# Designing a minibinder for a Mesorhizobium HEPN protein

A tryptophan at the end of a helix marks the site studied here, on an Apea-like HEPN domain-containing protein from Mesorhizobium. All structures and outcomes below are computed, and none has been confirmed by experiment.

Target sequence: MINPSHDAFPDESNLIGRMVIGYSELDIALCFIGGLALGQKWAVLDALHAIENEGTRLDVISRLIKHVMVARGQDAKFGEAIGALRYCKGVRNQYAHAQWIHINGMLMFTNPKDIPWKPDGQIHWKITSLALLKSQEAYFEYTRKCLMWLEASFSWLEEPLRWPEHMQQPPRQEPSLEQRGQPQS

Starting binder: SLEGMSEEDKKEIISEETDFAREVLSMFGDLIDDEQYEEALEQLRNYLLEMFPDLEDFIDEQIDNLRER

That tryptophan is the target's W156, which the 69-residue binder approaches with two helices. Residues numbered above 100 belong to the target, and the rest to the binder. Each mutant is built on and compared with the incumbent, the best design so far.

## L44F

Problem: What does an aromatic ring at position 44, in helix 2, do?

Solution: Predicted affinity is about unchanged. F44 packs against W156 as leucine does, so the larger side chain seems tolerated without adding anything. The incumbent stays.

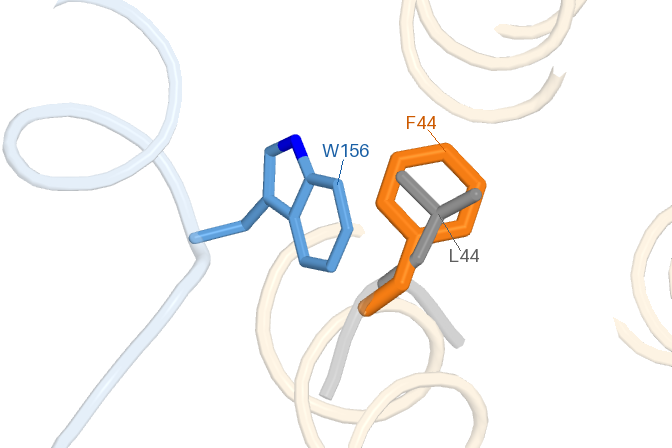
L44F beside W156, with the old side chain gray, the new one orange and target residues blue. The close-ups each come from a single predicted structure, whose polar contacts are dashed; the discussion ignores those that don't recur across predictions.

## Y47K

Problem: How does lysine compare with tyrosine in helix 2?

Solution: The mutation is computed to be neutral and is not kept. Y47 lies against S155 and W156, while K47 still touches W156 and hydrogen-bonds to the S155 backbone. Elsewhere, E17 gains a hydrogen bond to S155 and F20 reaches W156, but V24 loses M148. These changes may cancel.

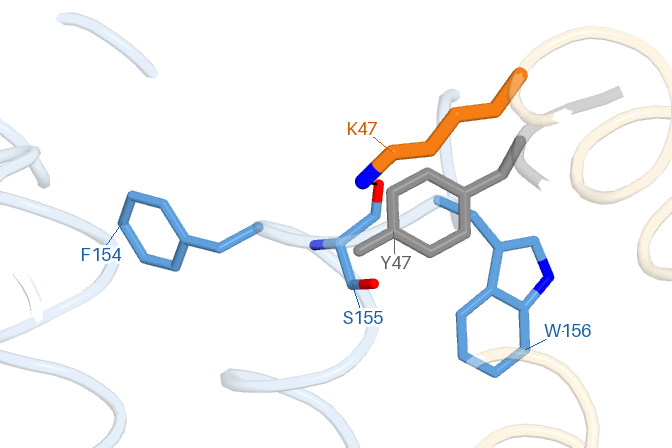
Y47K with target residues F154, S155 and W156.

## L25K

Problem: What follows from a charge at position 25, in helix 1?

Solution: Predicted affinity is lower, and the mutant cannot be placed reliably on the target. The incumbent keeps L25, which rests on W156. A nonpolar leucine probably suits that contact better than a charged lysine.

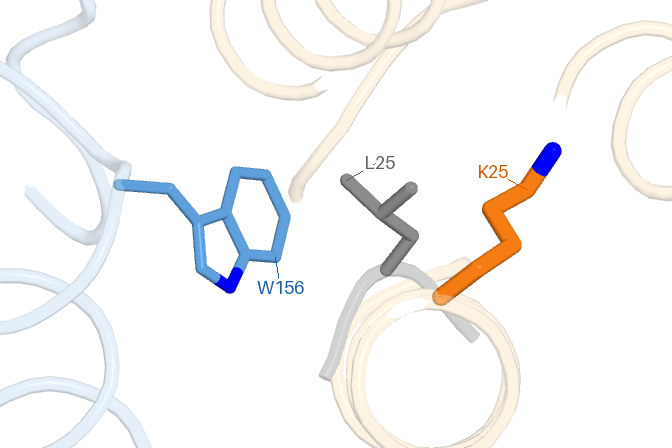
L25K beside target residue W156.

## F28Y

Problem: What does adding a hydroxyl to this helix 1 ring do?

Solution: It is expected to enhance affinity greatly, and the mutant becomes the incumbent. F28 packs against W149, W163 and M167. The binder now shifts, and Y28 lies along L161, R162 and P164, hydrogen-bonding to W149 and the R162 backbone. Tyrosine can both donate and accept hydrogen bonds, which plausibly anchors the ring between the target's helix and loop.

M27 also gains contact with M167 and a backbone hydrogen bond to H166, while E23 moves near the like-charged E141.

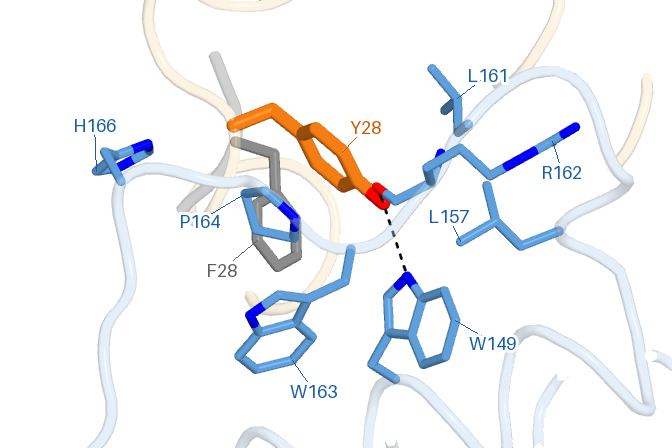
F28Y with W149, L161, R162 and P164, the old binder overlaid on the new pose.

## Q43N/L44I/E50D

Problem: How do three conservative mutations in helix 2 fare?

Solution: Predicted affinity is higher, and all three carry forward. Q43 touches E158 and hydrogen-bonds to its backbone, whereas the shorter N43 settles against W156. I44 preserves leucine's contact with W156, and position 50 has no lasting target contact either way. A closer fit around the tryptophan may help, but no single mutation can be credited.

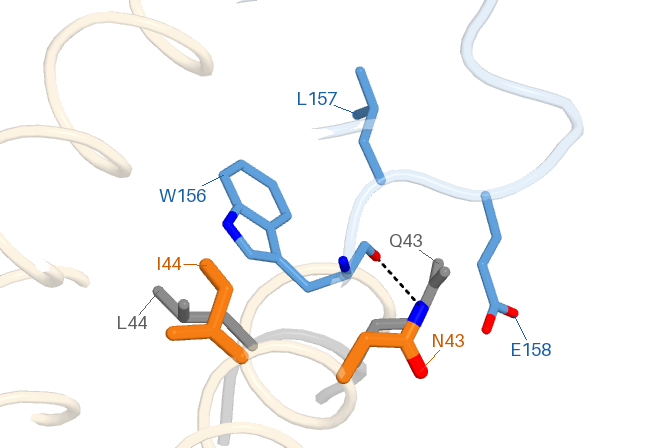
Q43N and L44I with W156, L157 and E158.

## V24S/L25F/Y28R

Problem: What happens when helix 1 takes a serine, a phenylalanine and an arginine?

Solution: The combination is computed to be strongly unfavorable, with no dependable placement, and is dropped. In the incumbent, V24 packs among M148, A152 and W156, L25 meets W156, and Y28 bonds to W149 and R162. Lost nonpolar packing, added bulk or the missing tyrosine could each be responsible.

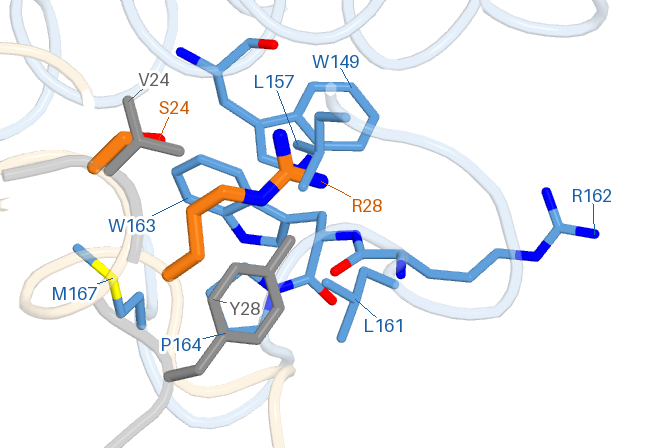
Y28R and V24S overlaid on the earlier pose, with W149, L161, R162 and P164.

## I32F/Q36Y

Problem: What do aromatic rings in the binder's loop and in helix 2 do?

Solution: They are expected to reduce affinity sharply, so the incumbent stays. I32 packs against L161, but F32 only grazes L157. Position 36 trades faint contact with P160 and L161 for faint contact with E159. Y28 also loses its packing on L161 and R162, and L31 loses P164, suggesting that the added bulk unsettles the fit along the target's loop.

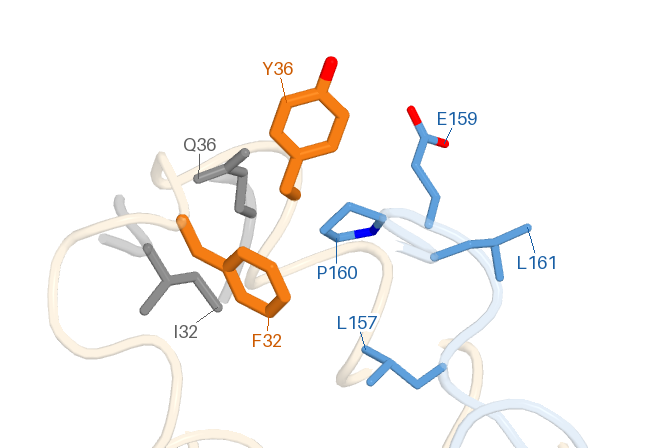
I32F and Q36Y with L157, E159, P160 and L161.

## Y28F

Problem: With helix 2 now altered, what does restoring phenylalanine in helix 1 do?

Solution: Predicted affinity is much lower, and Y28 stays. F28 packs against L157, L161 and P164, and N43 picks up E158, but the hydrogen bonds to W149 and R162 vanish. Since only the hydroxyl is removed, those bonds are the likely source of tyrosine's advantage.

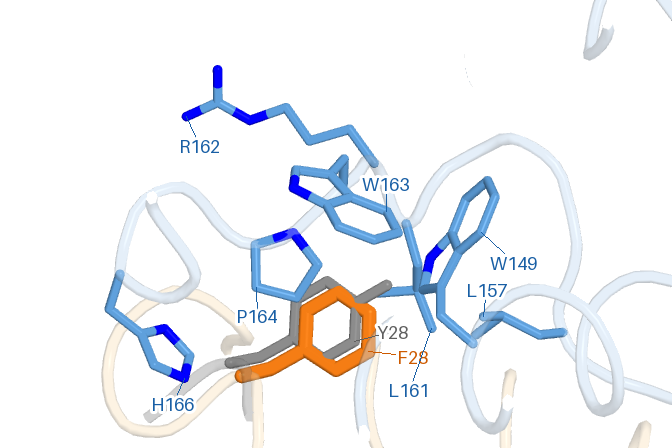
Y28F with W149, L157, L161, R162 and P164.

## E23Q/N43R/I44L

Problem: How does the binder fare with one acid fewer in helix 1, and an arginine and a leucine in helix 2?

Solution: The set is computed to be highly unfavorable and is discarded. Q23 keeps M148 and escapes the repulsion from E141, but gives up the salt bridge to R144. R43 leaves W156 for a salt bridge with E158, L44 stays on W156, and Y28 adds packing on W149. The new salt bridge apparently fails to offset the losses, though their shares are unknown.

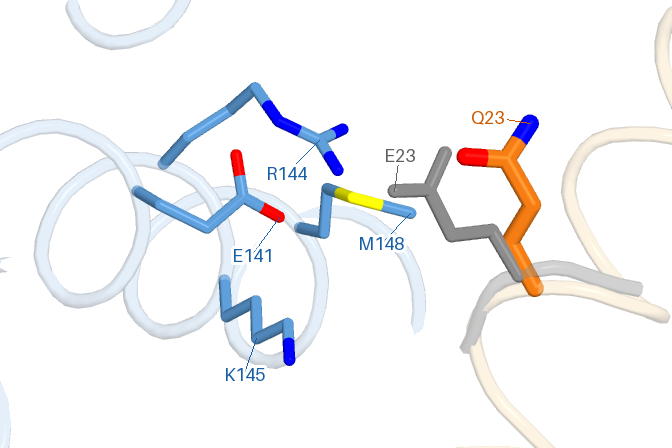
E23Q with E141, R144, K145 and M148.

## Y28K

Problem: How does lysine compare with tyrosine in helix 1?

Solution: It is expected to reduce affinity greatly and is not adopted. K28 touches W149 and L157 but reproduces neither hydrogen bond nor the packing on L161, R162 and P164. M27 gains W149, while E39 nears the like-charged E158. A flexible amine seems a poor substitute for a hydroxyl held on a rigid ring.

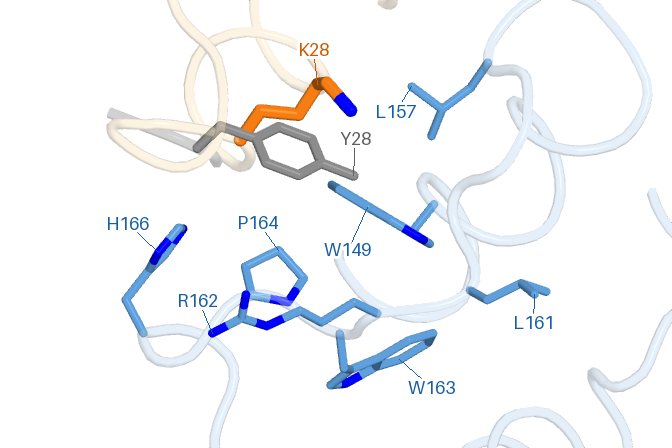
Y28K with W149, L157, L161, R162 and P164.

## M27F/L31R

Problem: What do a ring in helix 1 and an arginine in the following loop do?

Solution: The pair is expected to enhance affinity and becomes the incumbent. F27 retains methionine's contacts with K145 and M167 and its backbone hydrogen bond to H166, and adds M148. Position 31 moves from P164 to H166. The ring may cover the two target methionines more fully, although the arginine could matter as much.

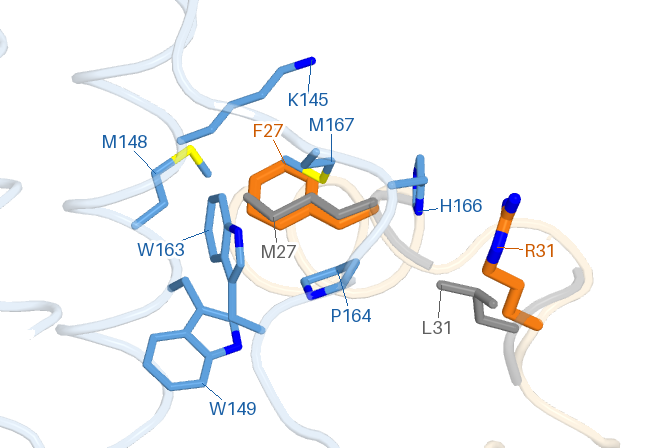
M27F and L31R with K145, M148, P164, H166 and M167.

## F20Y

Problem: What does a hydroxyl do on the ring at position 20, in helix 1?

Solution: Predicted affinity is far lower, and the mutant's position on the target is uncertain. The incumbent retains F20, which lies against M148, E151 and A152. A hydroxyl here may lack room or a bonding partner, but no reliable contacts are available to show this.

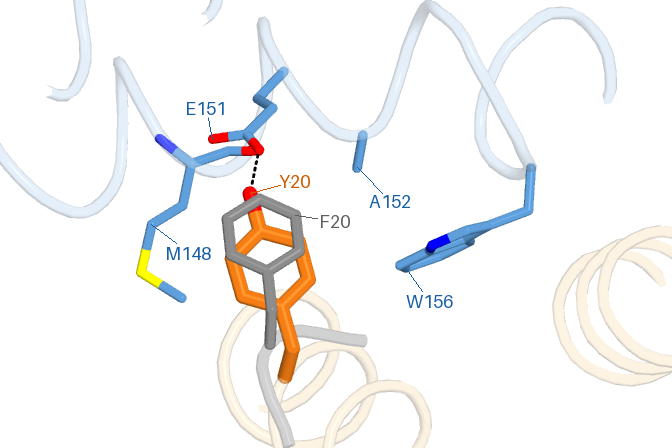
F20Y with M148, E151, A152 and W156.

## A21P/E23L/L25P

Problem: How does helix 1 respond to two prolines and a leucine?

Solution: The mutant is computed to be very unfavorable, lacks a trustworthy pose and is set aside. A21 and L25 both touch W156 in the incumbent, and E23 pairs with R144. Proline cannot donate a backbone hydrogen bond and may distort the helix, while leucine cannot form the salt bridge.

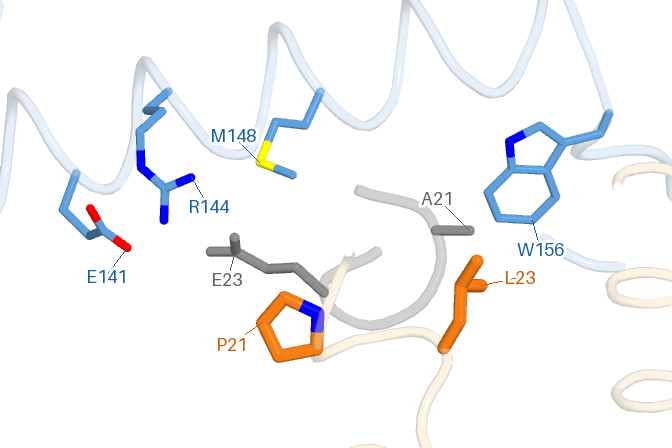
E23L and A21P overlaid on the earlier pose, with E141, R144, M148 and W156.

## A21N/Y28V/Q36E

Problem: What comes of asparagine and valine in helix 1, with glutamate in helix 2?

Solution: Predicted affinity is much lower, with no credible arrangement of the complex, so the incumbent stands. The mutations put a polar group where A21 meets W156, remove Y28's ring and hydroxyl, and add charge where Q36 brushes P160 and L161. The earlier single mutants suggest that losing Y28 could suffice.

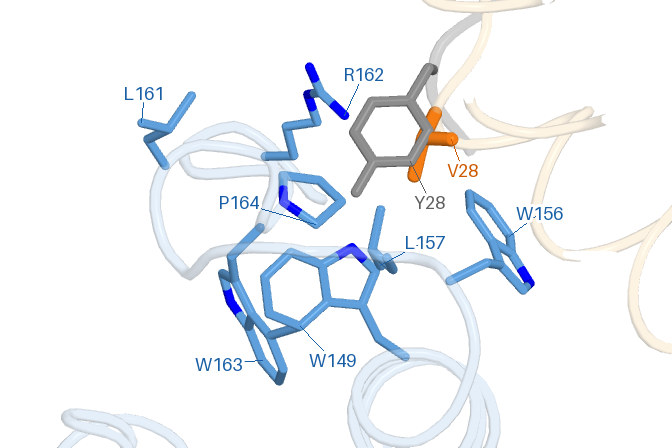
Y28V with W149, L161, R162 and P164.

## E23D/L25H

Problem: How do a shorter acid and a histidine fare in helix 1?

Solution: They are expected to reduce affinity markedly, and the modelled pose is unreliable. Aspartate may fall short of E23's partner R144, and histidine puts a polar ring where L25 meets W156. Either could explain the result, and neither is kept.

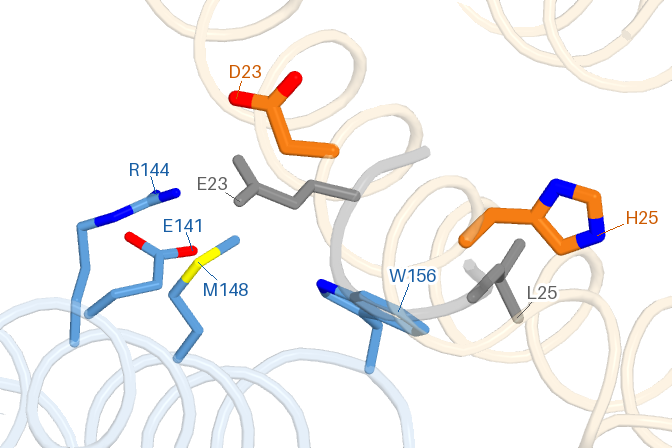
E23D and L25H with E141, R144, M148 and W156.

## What this target wants

The best design is M27F/F28Y/L31R/Q43N/L44I/E50D. Its predicted affinity is far higher than that of the starting binder, and its interface is modelled with confidence.

Final binder: SLEGMSEEDKKEIISEETDFAREVLSFYGDRIDDEQYEEALENIRNYLLDMFPDLEDFIDEQIDNLRER

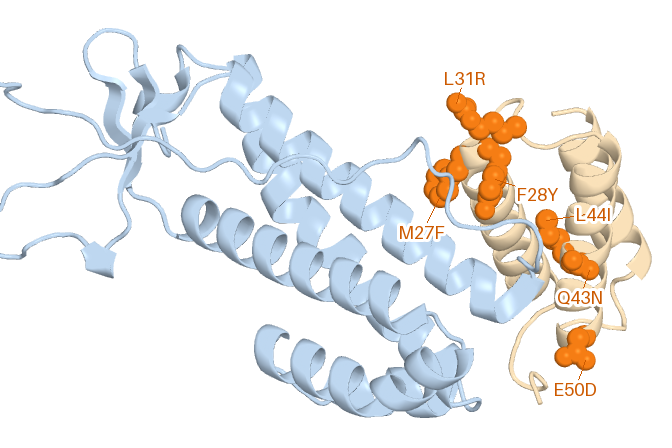
The final complex, with the target pale blue, the binder pale orange and the mutated side chains as orange spheres.

Most clearly, the predictions favor tyrosine at position 28, where a ring lies along the target's loop and hydrogen bonds reach W149 and the R162 backbone.

They also favor a largely nonpolar face on helix 1: F20 and V24 against M148 and A152, with A21 and L25 against W156. Helix 2 adds N43, I44 and Y47 around that tryptophan, with N43 hydrogen-bonding to its backbone in the final model. Positions 44 and 47 appear more forgiving, accepting phenylalanine and lysine, respectively, in the starting design.

At the edges, the predictions favor F27 with R31 near H166, I32 against L161, and E23 paired with R144, though these are tested only in combinations. They argue against replacing Y28, adding a hydroxyl at 20 or putting lysine at 25, and, less directly, against prolines in helix 1 or paired aromatic rings at 32 and 36.